A binder for this site on a response regulator from Spirochaetota faces a mixed chemical problem. Leucine, valine and phenylalanine side chains on the target's helices offer greasy surface to bury, but they lie among charged and polar groups that need either water or a hydrogen-bonding partner. Every structure and outcome here comes from computation, with designs judged on their predicted interfaces rather than by experiment.

Target sequence: MQSQPRLLIVEDEPILALELKEDLHDAGFLVVEVVADADKVLSAFLKHRPDLVLMDIKLYGFRDGIDSAVQIRGFYATPIIFLSSYPEADVKDRLLRTAPYLYLEKPYDLARLKEAVLRLLPGASS

Starting binder, a 65-residue minibinder: NPLTEEEYRDRLIDIAVQYLNAAYEAGNPSTDPDAMREFFVDRLVEQGFEDIEKAADELMEIMPP

Here is the predicted structure of the unmutated complex.
């Protein structure tokens, strides 16, 4: 019984989002949706109930990816990988409420992204 | 025209999002199922859903137990 892990991508740069989706599909993950609009993150999450969220911190609008993650974490344990050009130390206090999470500073390579996904997915040990 | 299955589910999800936003603004992400269901019922009545109890049951399935 194997199910393909289902990932939600939150990324507002279309070229990066497409590259990320293609890379994750090639790695055996299913990208259920790519969300570019901060105002649509919660509805996409509830619609798809993904196994993991890839969350760019910087999004259009006043709400950022950390705000969305805090809202999700209030009700769901779904793991989150933050993708950001900012050093983690700059946002560390805000991230504490979103555990479990991993933080990938841009630029990152596909191998590090795959490793992060596999570490956080339920039942990923060994 | 009656709502498509997709339009109906989108309206339910919107109500669930309203709950998540209200909990975030209050600083109290309650998971009390009775309070959550009461919130949903109030919104479903306001929006004129025909079968309130069925829609509330479906909303509770969208949210964690």
């Amino acid at each position: 019984m194997q199910s393909q892990p289902r990932l939600l991508i939150v990324e507002d740069e279309p070229i990066l989002a497409l590259e990320l989706k293609e890379d994750l599909h090639d790695a055996g993950f299913l990208v259920v949706e790519v969300v570019a609009d901060a105002d649509k993150v919660l509805s996409a999450f509830l619609k798809h109930r993904p196994d993991l969220v890839l969350m760019d911190i910087k999004l259009y609008g006043f709400r950022d990816g950390i705000d969305s993650a805090v809202q999700i974490r209030g009700f769901y344990a779904t793991p989150i990988i933050f993708l950001s050009s900012y050093p983690e130390a700059d946002v560390k206090d805000r991230l504490l409420r979103t555990a479990p999470y991993l933080y990938l500073e841009k630029p990152y390579d596909l191998a590090r992204l795959k490793e992060a996904v596999l570490r956080l997915l339920p039942g990923a040990s060994s | 025209n009656p709502l498509t299955e997709e339009e109906y589910r989108d309206r339910l999800i919107d109500i669930a999002v309203q709950y998540l936003n209200a909990a975030y603004e209050a600083g109290n992400p309650s998971t009390d199922p009775d309070a959550m269901r009461e919130f949903f019922v109030d919104r479903l009545v306001e929006q004129g859903f025909e079968d309130i109890e069925k829609a509330a049951d479906e909303l509770m399935e969208i949210m964690p137990p």

The binder's first helix runs across the target's Leu42, Ser43, Leu46 and Phe75, with a loop and the binder's C-terminal end adding contacts. Each round alters the binder in the best design so far and is compared with that design.

## Round 1: Thr31

Arginine in place of Thr31, in a binder loop, is predicted to boost binding and is carried forward. Threonine has no steady contact, whereas arginine packs against the target's Phe75 and hydrogen-bonds to its Gly74 backbone. Greater reach probably helps.

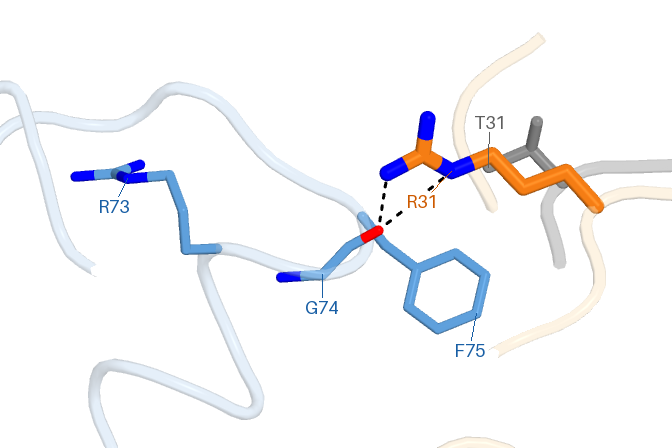
Arginine (orange) replaces Thr31 (gray) near the target's Arg73, Gly74 and Phe75 (blue). Throughout, dashed lines are the polar contacts of just the one model drawn; the description keeps to bonds found in a majority of the models.

## Round 2: Val17 and Ile62

Isoleucine in place of Val17 (first helix), with histidine in place of Ile62 (third helix), scores far below the best design so far. Valine packs on the target's Leu42 and Ser43, and Ile62's backbone bonds to its Tyr76. The variant cannot be docked reliably, leaving no new contacts to interpret.

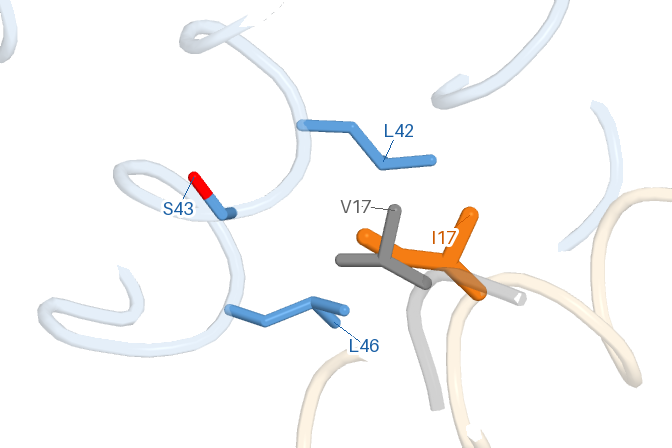
Isoleucine replaces Val17 near the target's Leu42, Ser43 and Leu46.

## Round 3: Val17

Isoleucine in place of Val17, alone, is predicted to weaken binding greatly. Both residues touch the target's Leu42 and Ser43, so the contacts give no explanation. There may be no room for an extra carbon.

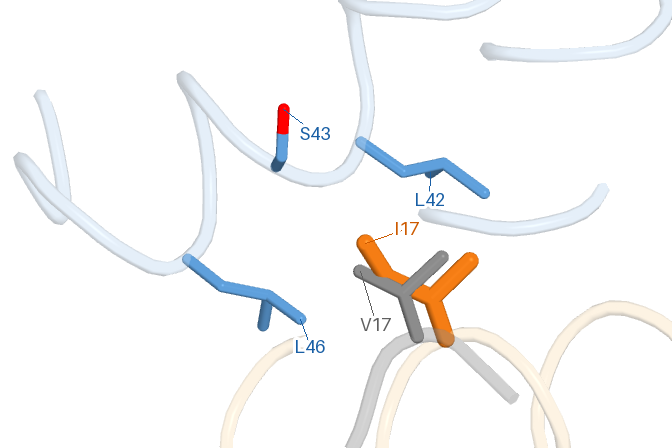
Isoleucine at position 17 is shown with the target's Leu42, Ser43 and Leu46.

## Round 4: Pro29

Isoleucine in place of the loop's Pro29 scores about level. It keeps proline's contact with the target's Phe75 and adds Gly74, while contacts elsewhere rearrange, with no net benefit. Proline stays.

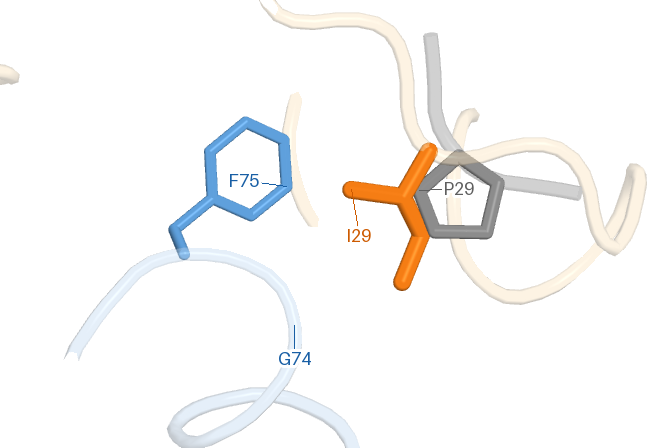
Isoleucine replaces Pro29 near the target's Gly74 and Phe75.

## Round 5: Ala23

Aspartate in place of Ala23, in the first helix, leaves predicted binding essentially unchanged and is not kept. Either residue touches the target's Phe75. Tolerance of a charge suggests this position is partly exposed to water.

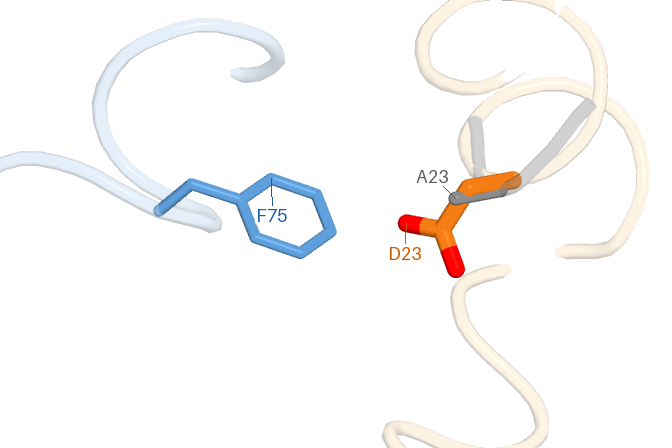
Aspartate replaces Ala23 beside the target's Phe75.

## Round 6: Ile13 and Glu25

Phenylalanine in place of Ile13 and aspartate in place of Glu25, both in the first helix, are together computed to be very unfavorable. The ring retains isoleucine's contacts with the target's Leu46 and Lys47 but loses Ser43. Aspartate forms a salt bridge with the target's Arg63, which glutamate only grazes, yet this does not rescue the pair.

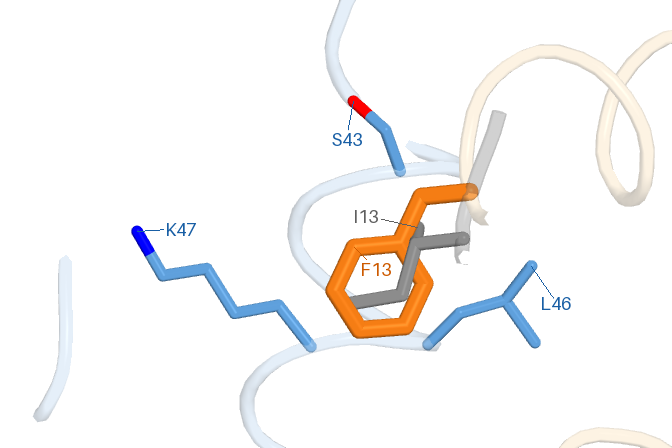
Phenylalanine replaces Ile13 near the target's Ser43, Leu46 and Lys47.

## Round 7: Glu61

Serine in place of Glu61, in the third helix, makes little computed difference. Neither residue holds a steady contact with the target, which probably explains the indifference. Glutamate remains.

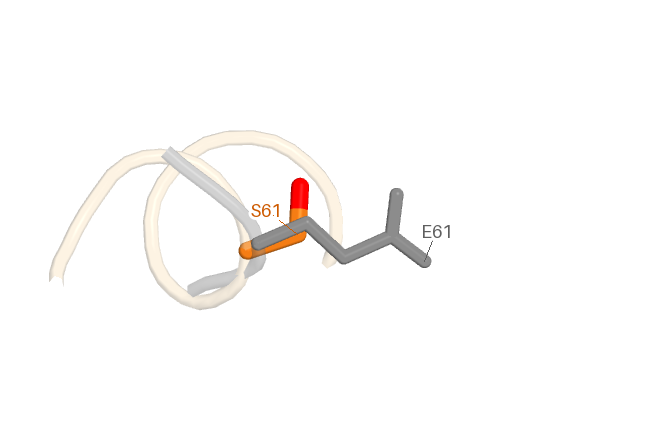
Serine replaces Glu61, with no target residue close enough to draw.

## Round 8: Arg31

With lysine in place of Arg31, the design scores about the same, so arginine stays. Lysine still packs on the target's Phe75 but drops the hydrogen bond to Gly74. That bond seems dispensable when a long, positively charged side chain remains.

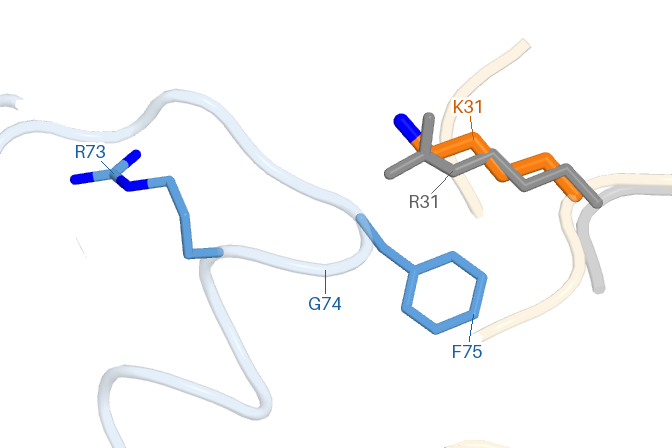
Lysine replaces Arg31 near the target's Arg73, Gly74 and Phe75.

## Round 9: Tyr24

Serine in place of Tyr24, in the first helix, is predicted to diminish binding. Tyrosine packs on the target's Arg63, Val70 and Gln71 and hydrogen-bonds to its Asp67; serine touches only Gln71. Both carry a hydroxyl, but serine apparently lacks the reach and surface to span this mixed patch.

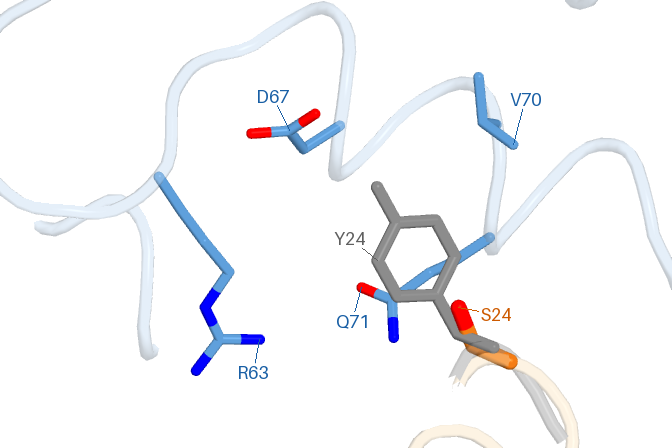
Serine replaces Tyr24 near the target's Arg63, Asp67, Val70 and Gln71.

## Round 10: Pro29 and Ser30

Phenylalanine in place of Pro29 and threonine in place of Ser30 together score above the best design so far, and both loop changes are carried forward. The ring covers the target's Gly74 as well as Phe75, while threonine, like serine, only brushes Phe75. The binder's Arg31 now bonds to Phe75's backbone instead of Gly74's. Glycine's lack of a side chain may leave room for a flat ring, but neither change is tested alone.

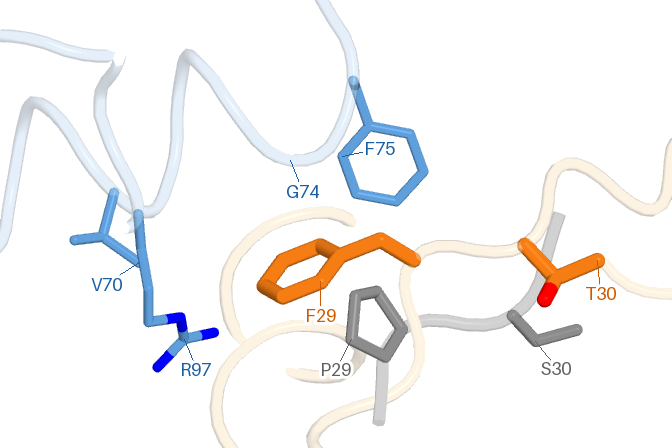
Phenylalanine and threonine replace Pro29 and Ser30 near the target's Val70, Gly74, Phe75 and Arg97.

## Round 11: Phe29

Tyrosine in place of Phe29 is computed to be unfavorable. It still packs on the target's Gly74 and Phe75, but backbone bonds from the binder's C-terminal end to the target's Arg49 and Tyr76 are lost. The added hydroxyl may lack a partner or nudge the binder aside.

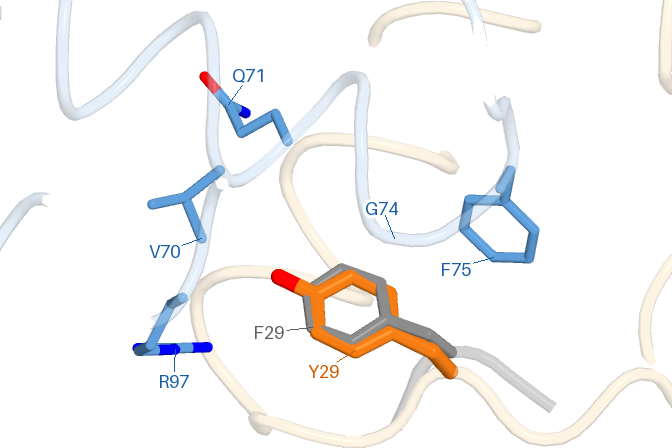
Tyrosine replaces Phe29 near the target's Val70, Gln71, Gly74, Phe75 and Arg97.

## Round 12: Ala16 and Pro65

Aspartate in place of Ala16 (first helix), with alanine in place of the terminal Pro65, is predicted to weaken binding sharply. Position 16 only skims the target's Leu46 either way, while position 65 loses its backbone bond to the target's Arg49. A charge beside leucine, a looser tail, or both could be responsible.

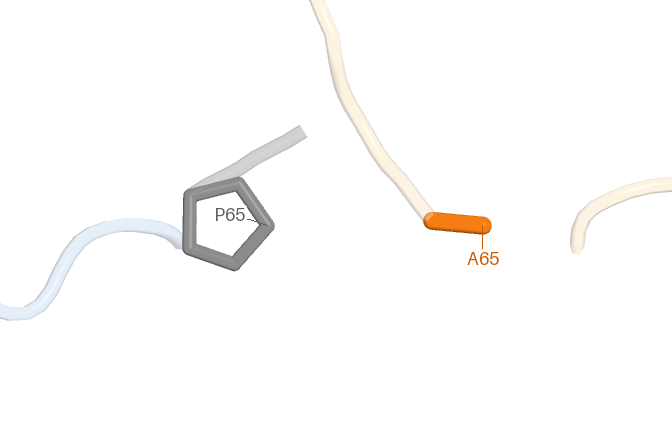
Alanine replaces Pro65, with the old binder laid onto the new pose and no target residue close enough to draw.

## Round 13: Leu20 and Met63

Lysine in place of Leu20 (first helix) and asparagine in place of the binder's Met63 (third helix) score far below the best design so far. Leucine nestles against the target's Leu42, Leu46 and Phe75, and methionine's backbone bonds to its Tyr76. The variant has no trustworthy bound arrangement. Burying a charge in that greasy patch is a plausible cause, though asparagine may contribute.

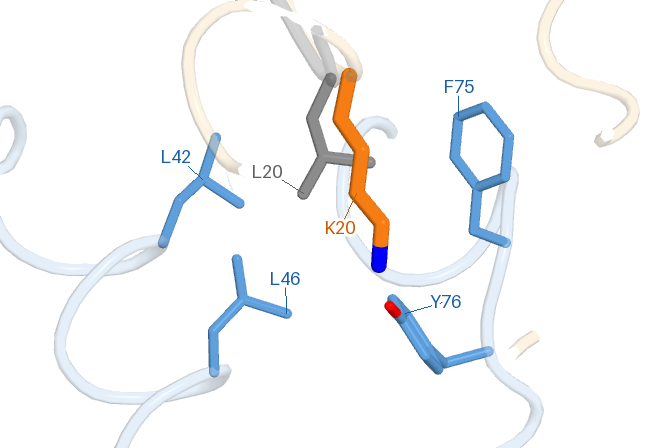
Lysine replaces Leu20 near the target's Leu42, Leu46, Phe75 and Tyr76, with the variant laid onto the earlier design's pose.

## Round 14: Ile13

Phenylalanine in place of Ile13, now alone, is computed to be highly unfavorable. Isoleucine here touches the target's Ser43 and Lys47; the ring trades Ser43 for Leu46. It probably fits poorly, which could also account for round 6.

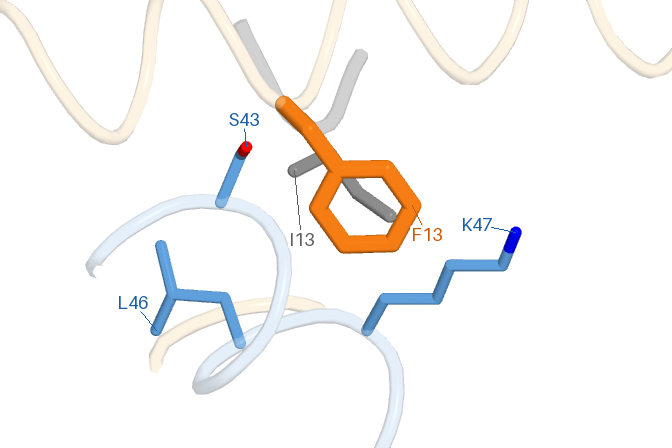
Phenylalanine at position 13 is shown with the target's Ser43, Leu46 and Lys47.

## Round 15: Leu20 and Arg31

Threonine in place of Leu20, with isoleucine in place of Arg31, is predicted to diminish binding. The shorter, more polar threonine keeps the target's Leu42 and Phe75 but misses Leu46. Isoleucine packs on Phe75 without arginine's hydrogen bond. Either loss might matter.

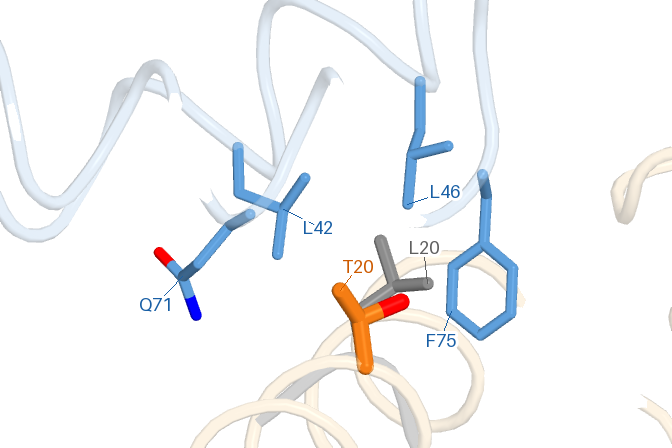
Threonine replaces Leu20 near the target's Leu42, Leu46, Gln71 and Phe75.

## Round 16: Tyr24 and Thr30

Asparagine in place of Tyr24 and glutamine in place of Thr30 bring a large drop in predicted binding. Asparagine retains the target's Gln71 but loses Val70, and glutamine gives up threonine's faint touch on the target's Phe75. Round 9 suggests that losing the ring is part of the cost.

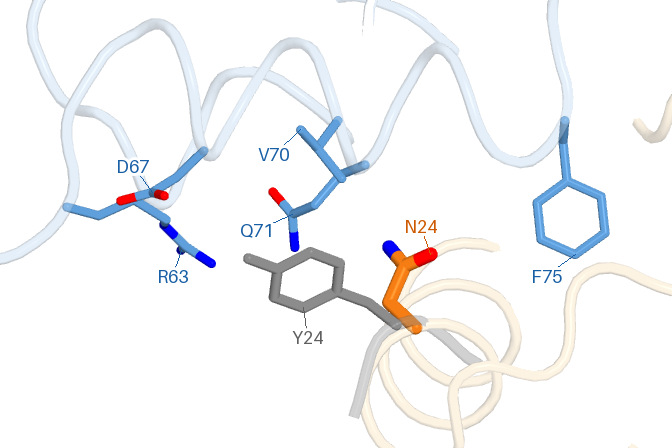
Asparagine replaces Tyr24 near the target's Arg63, Asp67, Val70, Gln71 and Phe75.

## Round 17: Arg31 and Ile62

Valine in place of Arg31, with methionine in place of Ile62, scores far below the best design so far. Valine touches the target's Phe75 but loses the hydrogen bond. Methionine abandons isoleucine's packing on the target's Leu46, and its backbone bonds to the target's Tyr76 instead of Arg49. The tail's other bonds to Arg49 also vanish, hinting at a displaced C-terminus, though the two changes cannot be separated.

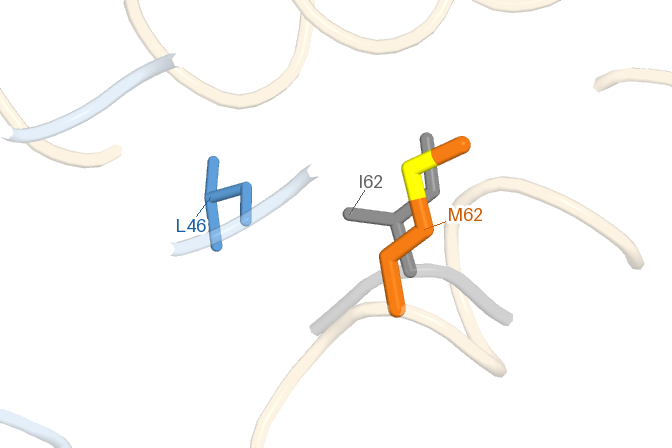
Methionine replaces Ile62 beside the target's Leu46.

## Round 18: Leu20 and Arg31

Methionine in place of Leu20 and threonine in place of Arg31 are computed to be roughly neutral, and neither is kept. Flexible, nonpolar methionine preserves leucine's contacts with the target's Leu42, Leu46 and Phe75. Threonine loses the hydrogen bond and hardly reaches Phe75. Either methionine compensates, or arginine matters less now than in round 1.

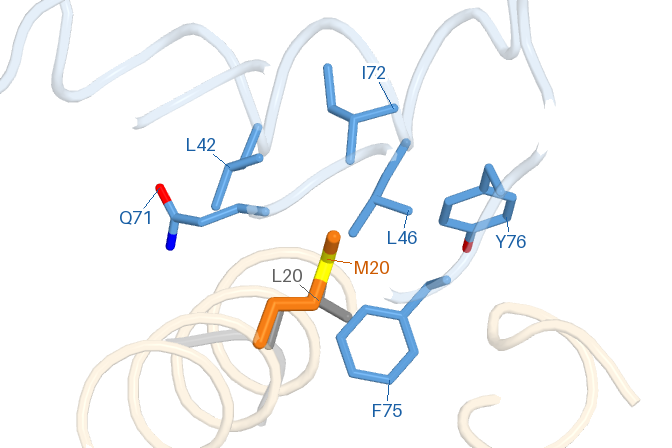
Methionine replaces Leu20 near the target's Leu42, Leu46, Gln71, Ile72, Phe75 and Tyr76.

## Round 19: Pro64

Alanine in place of Pro64, in the binder's tail, is predicted to strengthen binding and is kept. Both residues bond through the backbone to the target's Arg49, and the binder's Ile62 loses its own bond there. The contacts do not explain the gain; a less constrained backbone might.

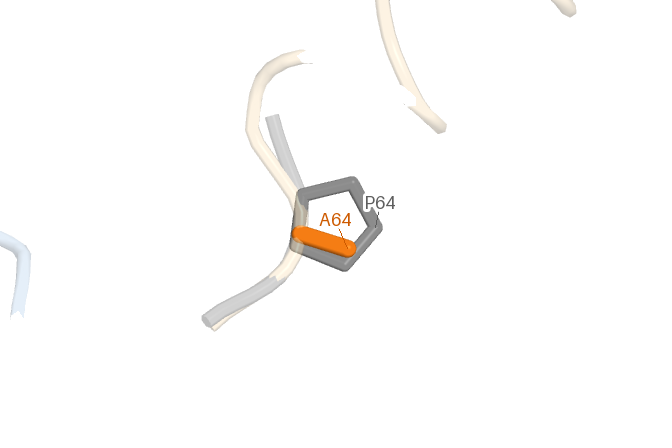
Alanine replaces Pro64, with no target residue close enough to draw.

## What the predictions favor

The best design overall carries Phe29, Thr30, Arg31 and Ala64. It scores far above the start, with a confidently modelled interface.

Final binder: NPLTEEEYRDRLIDIAVQYLNAAYEAGNFTRDPDAMREFFVDRLVEQGFEDIEKAADELMEIMAP

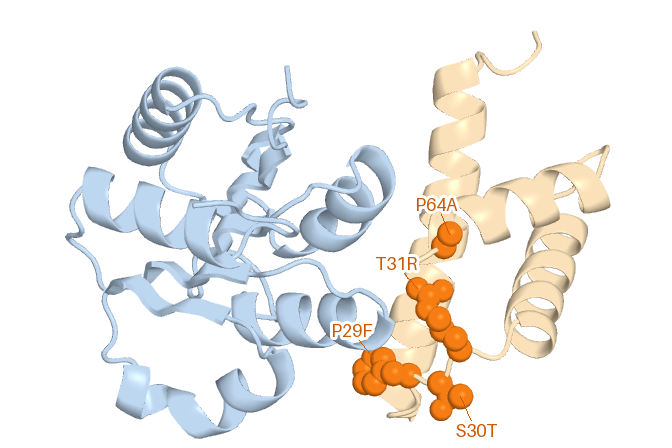
The final complex shows the target in pale blue, the binder in pale orange and the side chains that differ from the start as orange spheres.

The predictions favor a closely fitted nonpolar face on the binder's first helix: isoleucine at 13, valine at 17, and leucine or possibly methionine at 20, against the target's Leu42, Ser43, Leu46 and Phe75. Binder position 24 suits tyrosine, which spans the target's Val70 and Gln71 and reaches Asp67.

Around the target's Gly74 and Phe75, they favor phenylalanine at binder position 29, accompanied by Thr30, and a long basic residue at 31, although threonine there is tolerated alongside Met20. At the binder's C-terminus, they favor alanine at 64 and, less certainly, keeping Ile62 against the target's Leu46 and Pro65's backbone bond to its Arg49.

The changes to avoid are added bulk at binder positions 13 and 17, a small polar residue at 24 and tyrosine at 29. Polar or charged residues at 16 and 20 also look risky, though that evidence comes only from paired changes.